The target is a 2Fe-2S ferredoxin-type domain-containing protein from Nitrospinota bacterium.

Target sequence: MSGTSLEGGGFIDRPGSRAAHLKGARPLASIRIQNFDTVHEADIGSTILEANLDNDVDHPNDCGGNCACSTCKVIVISGAEFISPQEEDERDTLDAYGWDPGDYRLSCQCAFESEGEVVIEFPEPE

Starting antibody Fv, with heavy (HC) and light (LC) chains each numbered sequentially: VH: QVKLVQSGAEVKKPGASVKVSCKASGYNFRHYYIAWVRQAPGQGLEWIGEILPVVNWANYAQKFQGRATMTADTSTSTVYMELSSLRSEDTAVYYCARDQPRRIGMDVWGQGTTVTVSS VL: DIQMTQSPSSLSASVGDRVTITCQASQDIDNNLNWYQQKPGKAPKLLIYYANSLQSGVPSRFSGSGSGTDYTFTISSLQPEDIATYYCQQVNEYPFTFGGGTKVEIK

Folding the sequences together gives this model.
């Protein structure tokens, strides 16, 4: 019969998902990058941009994550509830560079607020 | 700029509790950890614990588990650390510090709060 | 808990000397090690994170090295303003313990 539910290999185990405190490390979230079908860990409180750079993802960031450009933009496919909401400054920056804030997020402004998996997609170049 | 301002000095008797505040400004309070570190007179630094304000999640060194309680109020950008059942050994300067989520390191510190526990 | 053994506990050196401080962790901490400077009456200041990365605004005479359990902090040319106590801190796992400190004085 079907005993194929495997959990290993680059996914966050639910480390103390119900535990009162974590003994070894801070709680973790994860990012799935749909373009590459990859997943890696992300710290709670870090941004999508920071987590991607720390995991050697080639993630454009001309302003260095200061909400002053649109090169870090991503599409959030799922898991928006695990990251910080879009604020006025982010929307204004996306608008100023011609990107619809309803369709895109600046990854430098997407901070993880809870454990969970966020699925993102890099938009097509140009 | 980024700043942490702590409440004033406290004098307590053994068995009492103390609650120290740490008000943050100049950065996104919700997304950085606030750690608490104390230093007894003439002694080194001792890590007490930390809190992540966005979720009010805290972790304490075992020595303080059950006596220390940290909370965050995001509406005022303030963290509180309460230490109960005080003993003379709890006499120290108590610091709060901002700790970065990825590049772990306490890069901004409060001015310290002196807590004196004496009979 | 990870124990951090810092040595020496104090040292005295002349202006211009190279100063070296060591920290030994009771287990592998995978470069999750910070160095702080504390001047008398002041809060600590982060100098180095992740064993060898210099915090912004910190003079280049400060450096860190090491791996596994053994870490070294170096001041390449001691200056009068470097009189302080220096602490290492492991951040590999909770609780994030400090070394005992090294008091640096000028002869």
């Amino acid at each position: 019969m079907s005993g194929t539910s495997l959990e290993g290999g680059g996914f966050i185990d639910r480390p103390g998902s119900r535990a009162a405190h974590l003994k070894g490390a801070r709680p973790l979230a994860s990012i799935r990058i749909q373009n590459f079908d990859t997943v890696h860990e992300a710290d709670i409180g870090s941004t999508i941009l920071e987590a991607n750079l720390d995991n050697d993802v080639d993630h454009p960031n001309d302003c260095g994550g200061n909400c002053a450009c649109s090169t870090c933009k991503v599409i959030v496919i799922s898991g928006a509830e695990f990251i910080s909401p879009q604020e006025e400054d982010e929307r204004d920056t996306l608008d100023a560079y011609g990107w619809d804030p309803g369709d895109y997020r600046l990854s430098c402004q997407c901070a993880f607020e809870s454990e969970g998996e966020v699925v993102i997609e890099f938009p097509e170049p140009e | 700029q980024v700043k942490l301002v702590q409440s004033g000095a406290e004098v307590k008797k053994p068995g009492a509790s103390v609650k120290v505040s740490c008000k943050a400004s100049g950065y996104n309070f919700r997304h950085y950890y606030i750690a608490w570190v104390r230093q007894a007179p003439g002694q080194g630094l001792e890590w007490i614990g930390e809190i992540l304000p966005v979720v009010n999640w805290a972790n304490y060194a075992q020595k303080f588990q059950g006596r220390a309680t940290m909370t965050a109020d995001t509406s005022t950008s303030t963290v509180y650390m309460e230490l109960s059942s005080l003993r003379s050994e709890d006499t120290a300067v108590y610091y709060c510090a901002r700790d970065q989520p990825r590049r772990i390191g306490m890069d901004v510190w409060g001015q310290g709060t002196t807590v004196t526990v004496s009979s | 808990d990870i124990q951090m053994t810092q040595s020496p506990s104090s040292l005295s050196a002349s202006v211009g000397d190279r100063v070296t401080i060591t920290c030994q962790a009771s287990q592998d901490i995978d470069n999750n090690l910070n160095w702080y400077q504390q001047k008398p009456g002041k809060a600590p200041k982060l100098l180095i994170y992740y064993a060898n990365s210099l915090q912004s605004g910190v003079p280049s005479r400060f450096s860190g090295s090491g791996s596994g359990t053994d870490y070294t902090f170096t001041i390449s040319s001691l200056q009068p303003e470097d009189i302080a106590t220096y602490y290492c801190q492991q951040v590999n796992e909770y609780p994030f313990t400090f070394g005992g400190g090294t008091k640096v004085e000028i002869k």

All structures and outcomes here are computer predictions, and none has been measured.

## Round 1: HC 33, HC 59, LC 94

HC Y33I, HC N59G and LC Y94A together rank worse than the starting design, our first baseline. Originally both tyrosines pack against target R26, LC Y94 also meets target A25, and HC N59 grazes target H21 and L22. The variant has no reliable pose. Losing two rings around one arginine is a plausible cause, though the mutations cannot be judged separately.

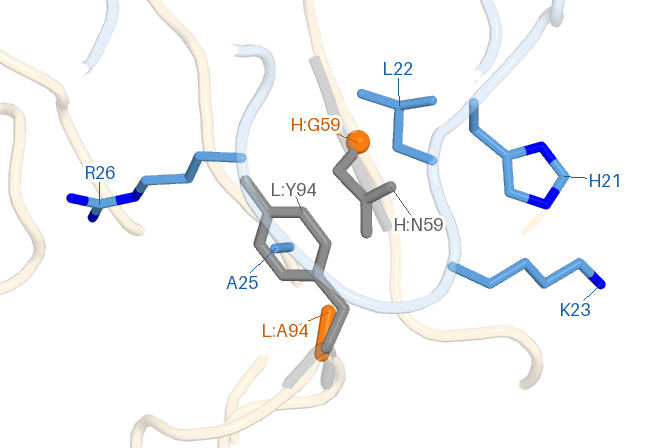
LC Y94A and HC N59G overlaid near target H21, L22, A25 and R26, with old side chains gray, new ones orange and target residues blue. In every panel, a dashed line is a polar contact in that particular model; the text counts only contacts that most of the models share.

## Round 2: HC 31, HC 99, LC 92

The combination of HC H31V, HC D99S and LC N92K ranks lower. In the baseline, HC H31 rests on target A111, HC D99 forms a salt bridge with target R26, and LC N92 brushes target G24. Removing an acid and adding a lysine may make the site less welcoming to arginine, but the variant cannot be placed confidently enough to tell.

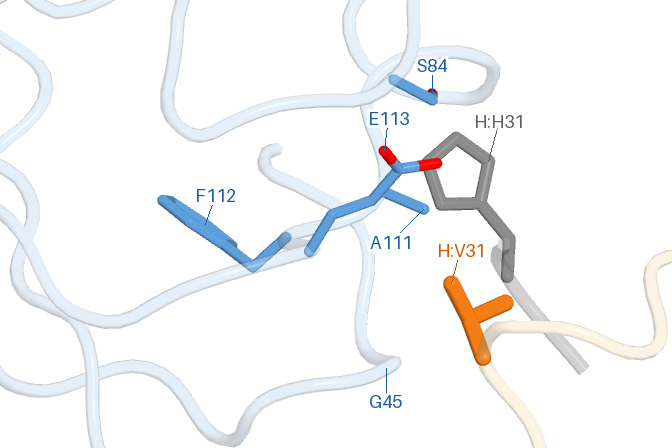
HC H31V with target G45, A111 and E113.

## Round 3: HC 54

On its own, HC V54E ranks worse. The CDR-H2 valine packs against target E113, and with glutamate there no dependable pose emerges. The likely problem is repulsion between two neighboring acids.

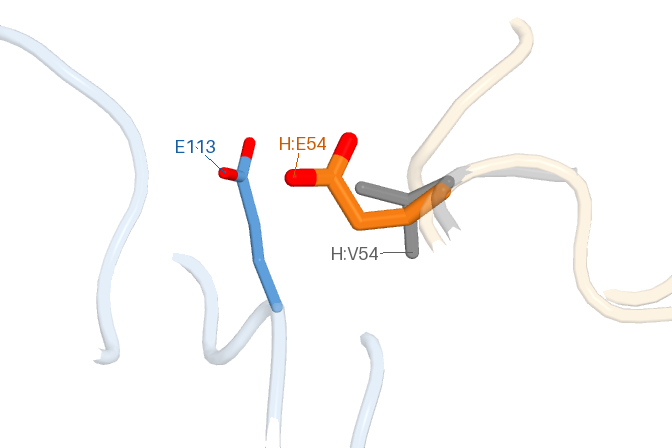
HC V54E overlaid beside target E113.

## Round 4: HC 101

HC P101A leaves the ranking about level, so the baseline stays. This CDR-H3 proline lies against target G45 and S46, whereas alanine makes a backbone hydrogen bond to target R26. The pose shifts, bringing HC W57 against target A25 and R26. Gains and losses appear to cancel.

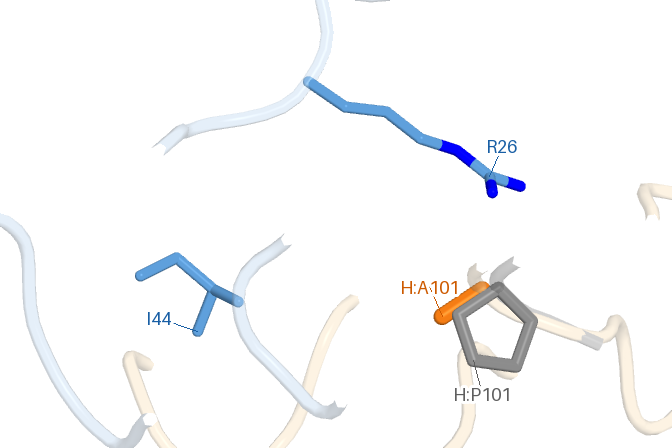
HC P101A overlaid near target R26 and I44.

## Round 5: HC 50, HC 55, LC 94

With HC E50D, HC V55H and LC Y94F, the design ranks lower. HC E50 normally forms a salt bridge with target R26, HC V55 just reaches target E113, and LC Y94 covers target A25 and R26. The new pose is uncertain. Aspartate keeps the charge but is one carbon shorter, so it may fall short of the arginine, although the other mutations could also be responsible.

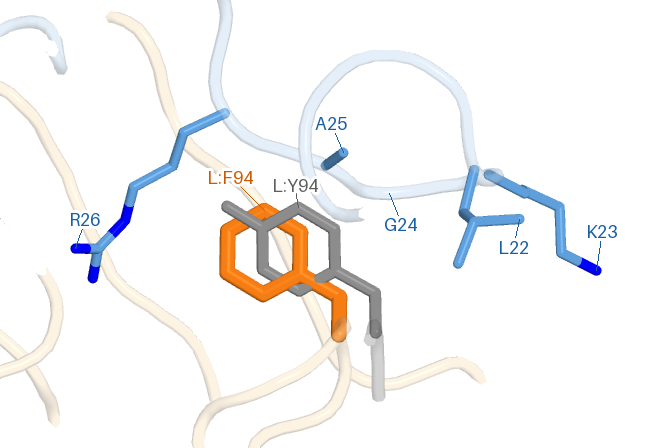
LC Y94F with target G24, A25 and R26.

## Round 6: HC 99, HC 100

HC D99T with HC Q100P ranks far better and becomes the baseline. Threonine gives up the salt bridge to target R26, keeping only a faint contact, while proline retains glutamine's backbone hydrogen bond to that residue. In the shifted pose, HC W57 gains packing on target A25 and R26, and HC R102 loses its packing on target D54.

Proline restricts the backbone and may hold CDR-H3 in a favorable shape. That is an inference, since the two mutations arrive together.

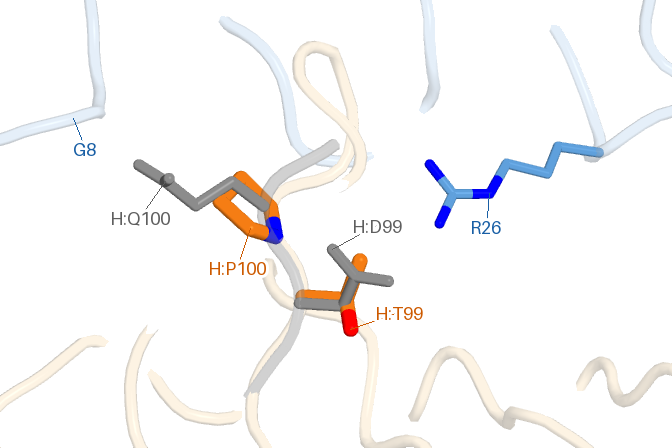
HC Q100P and HC D99T overlaid near target G8 and R26.

## Round 7: LC 49

LC Y49R ranks about the same and is not kept. Neither side chain makes lasting contact with the target from this framework position, which fits the neutral result even though the pose moves.

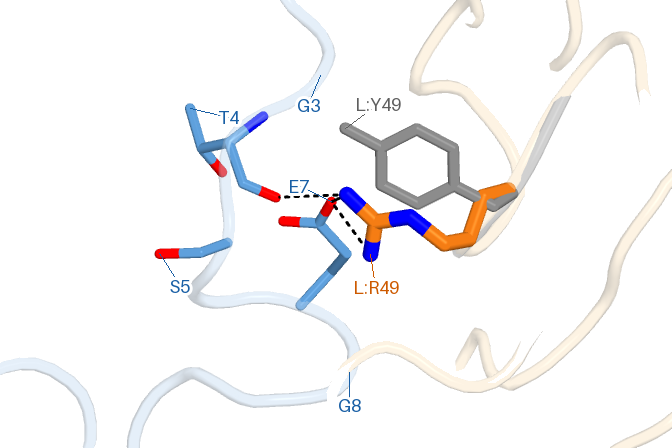
LC Y49R overlaid near target T4, S5 and E7.

## Round 8: HC 33, HC 55, LC 55

Combining HC Y33H, HC V55I and LC Q55I gives a design that ranks far worse. In the baseline, HC Y33 packs on target R26, HC V55 now lies against target I44, and LC Q55 has no stable contact. The variant finds no trustworthy pose. Histidine's smaller, more polar ring may support the arginine poorly, but no mutation is isolated.

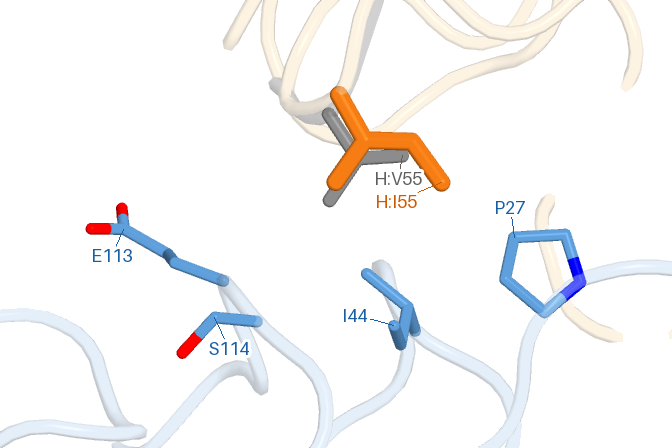
HC V55I overlaid near target P27 and I44.

## Round 9: HC 33, HC 104

The pair HC Y33R and HC I104R ranks much lower. Both original side chains pack against target R26, and the variant cannot be placed reliably. Two new positive charges beside an arginine probably repel it while also removing its nonpolar support.

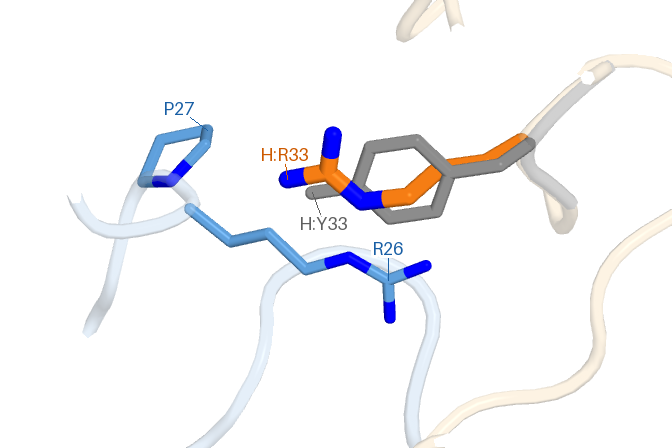
HC Y33R overlaid near target R26 and P27.

## Round 10: HC 102

HC R102S ranks higher and is carried forward. The arginine packs on target S46 and E50 and forms a salt bridge with target D54. In a shifted pose, serine only skims these residues, along with target R26 and D43.

The lost contacts do not explain the gain. Perhaps a small side chain lets CDR-H3 settle more easily, and an exposed salt bridge often contributes little because water competes for both charges.

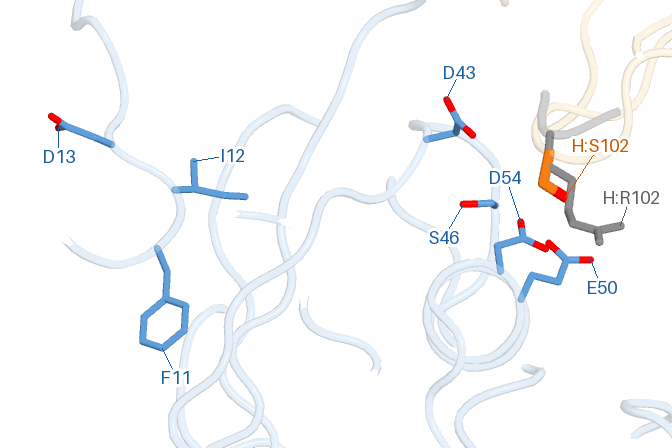
HC R102S with target D43, S46, E50 and D54.

## Round 11: HC 54, HC 59, HC 102

Together, HC V54R, HC N59L and HC S102H rank far lower. HC R54 keeps valine's packing on target E113, adds a salt bridge to it and reaches target A111. HC L59 exchanges a glancing contact with target G24 for packing on target L22, and HC H102 presses against target E50 and D54.

These contacts look attractive, but they belong to a different pose. The bulkier side chains may be incompatible with the earlier fit.

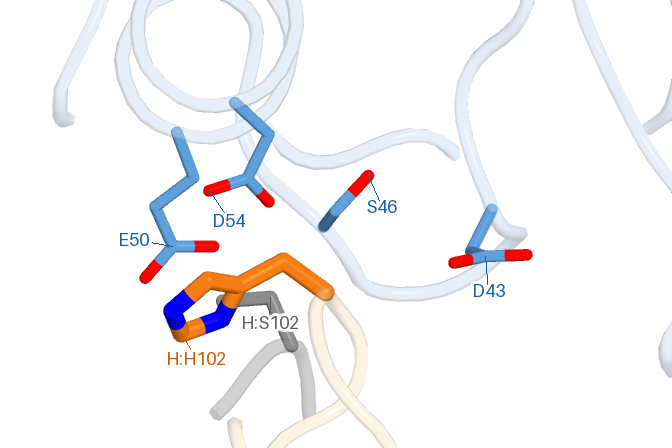
HC S102H with target S46, E50 and D54.

## Round 12: HC 104, LC 94

HC I104W plus LC Y94E ranks worse. Tryptophan packs on target R26 as isoleucine does, but glutamate retains only G24 of the tyrosine's contacts with target G24, A25 and R26. The pose shifts, and HC P100 loses its backbone hydrogen bond to target R26. Either added bulk or the missing tyrosine could disturb the fit around the arginine.

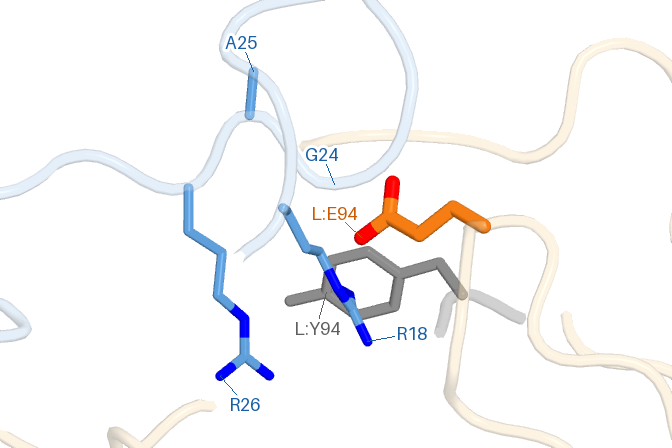
LC Y94E with target G24, A25 and R26.

## Round 13: HC 28, HC 55, HC 99

HC N28T, HC V55I and HC T99D rank better as a set, and all three enter the baseline. HC 28 has no persistent target contact before or after. Isoleucine keeps valine's packing on target I44 and extends it to target P27, a good match of nonpolar surfaces. Aspartate restores the salt bridge to target R26. As the pose adjusts, HC W57 loses target A25.

Both new contacts may help, though neither is tested alone. In hindsight, HC Q100P is the likelier source of the gain in round 6, and HC V55I an unlikely cause of the drop in round 8.

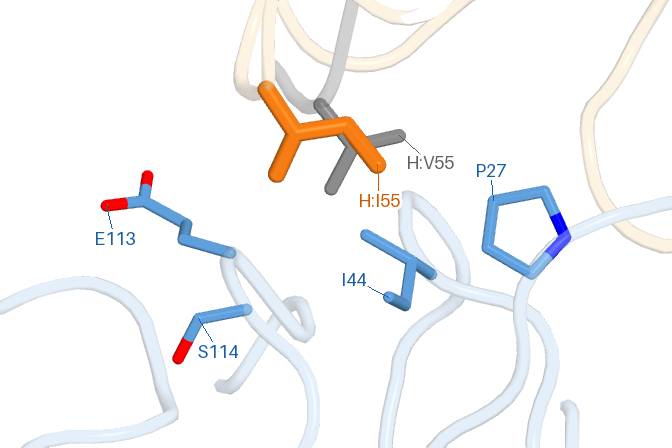
HC V55I with target P27 and I44.

## Round 14: LC 94

The single mutation LC Y94V ranks lower. Valine packs on target A25 just as the tyrosine does, and HC W57 regains contact there, but the backbone hydrogen bond from HC P100 to target R26 disappears. As in round 12, replacing this tyrosine coincides with losing that bond, suggesting that it helps position the target loop.

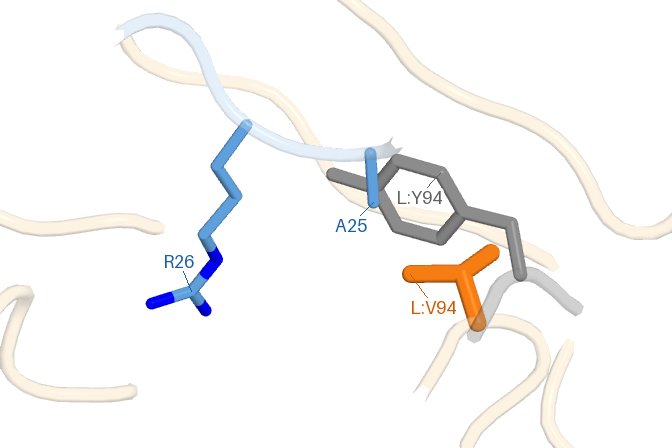
LC Y94V with target A25 and R26.

## Round 15: HC 33, HC 101

A design carrying HC Y33V and HC P101K ranks far worse. The tyrosine packs on target R26, while the proline lies on target G45 and S46 and now makes a backbone hydrogen bond to R26. No convincing pose remains. Valine lacks the broad aromatic face, and lysine brings length and positive charge near the arginine, so either could be costly.

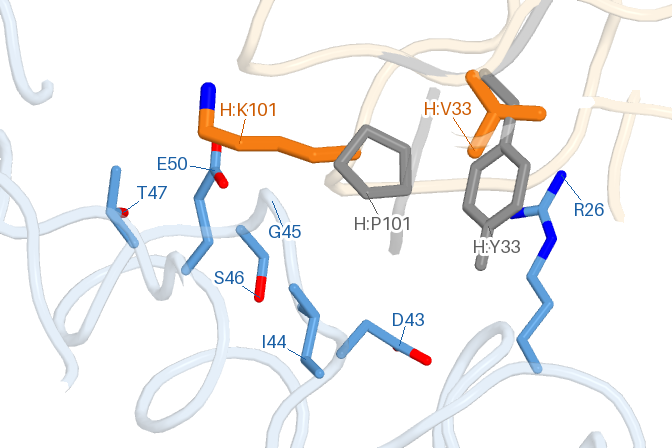
HC P101K and HC Y33V overlaid near target R26, G45 and S46.

## Round 16: HC 50, HC 52, HC 104

HC E50D, HC L52G and HC I104L rank much lower in combination. In the baseline, HC E50 pairs with target R26, HC I104 packs against it, and HC L52 covers target I44. The variant's placement is unresolved. A shorter acid and the loss of leucine's side chain at HC 52 may weaken two parts of the interface at once.

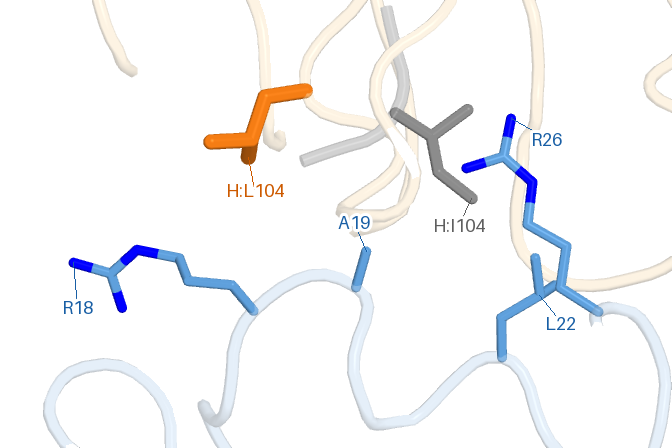
HC I104L overlaid near target L22 and R26.

## What this target wants

The best design is the baseline from round 13. It carries HC N28T, V55I, Q100P and R102S, ranks far higher than the start, and has a confidently predicted interface.

Final sequence: VH: QVKLVQSGAEVKKPGASVKVSCKASGYTFRHYYIAWVRQAPGQGLEWIGEILPVINWANYAQKFQGRATMTADTSTSTVYMELSSLRSEDTAVYYCARDPPSRIGMDVWGQGTTVTVSS VL: DIQMTQSPSSLSASVGDRVTITCQASQDIDNNLNWYQQKPGKAPKLLIYYANSLQSGVPSRFSGSGSGTDYTFTISSLQPEDIATYYCQQVNEYPFTFGGGTKVEIK

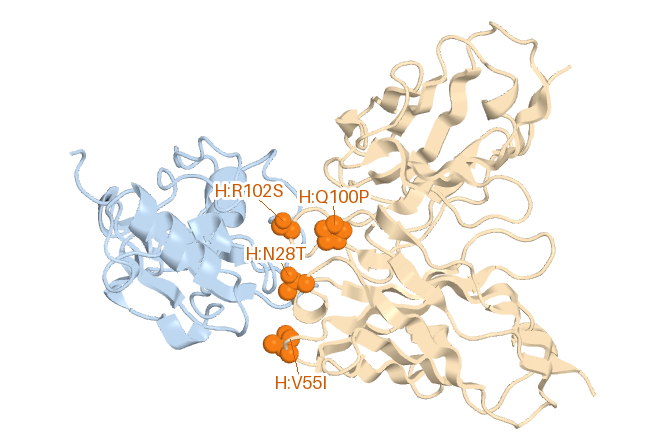
The final complex, with the target pale blue, the binder pale orange and side chains that differ from the start as orange spheres.

Above all, the predictions favor enclosing target R26. Acids at HC 50 and 99 pair with its charge, HC Y33, W57 and I104 pack around it, and HC P100 and P101 make backbone hydrogen bonds to it. LC Y94 supports the adjacent target A25. The acid at HC 99 is not essential, and alanine is tolerated at HC 101 in the starting design.

Nearby, the predictions favor nonpolar HC L52 and I55 over target I44, with I55 and W57 covering target P27. Target E113 is met by a salt bridge from HC R30, a hydrogen bond from HC H31 and packing from HC V54. At HC 102, a small serine is preferred to arginine.

The predictions argue against an acid at HC 54, a valine at LC 94, and added positive charge around target R26. Every variant that replaces HC Y33 or shortens HC E50 also ranks lower, though always alongside other mutations, so both are best kept.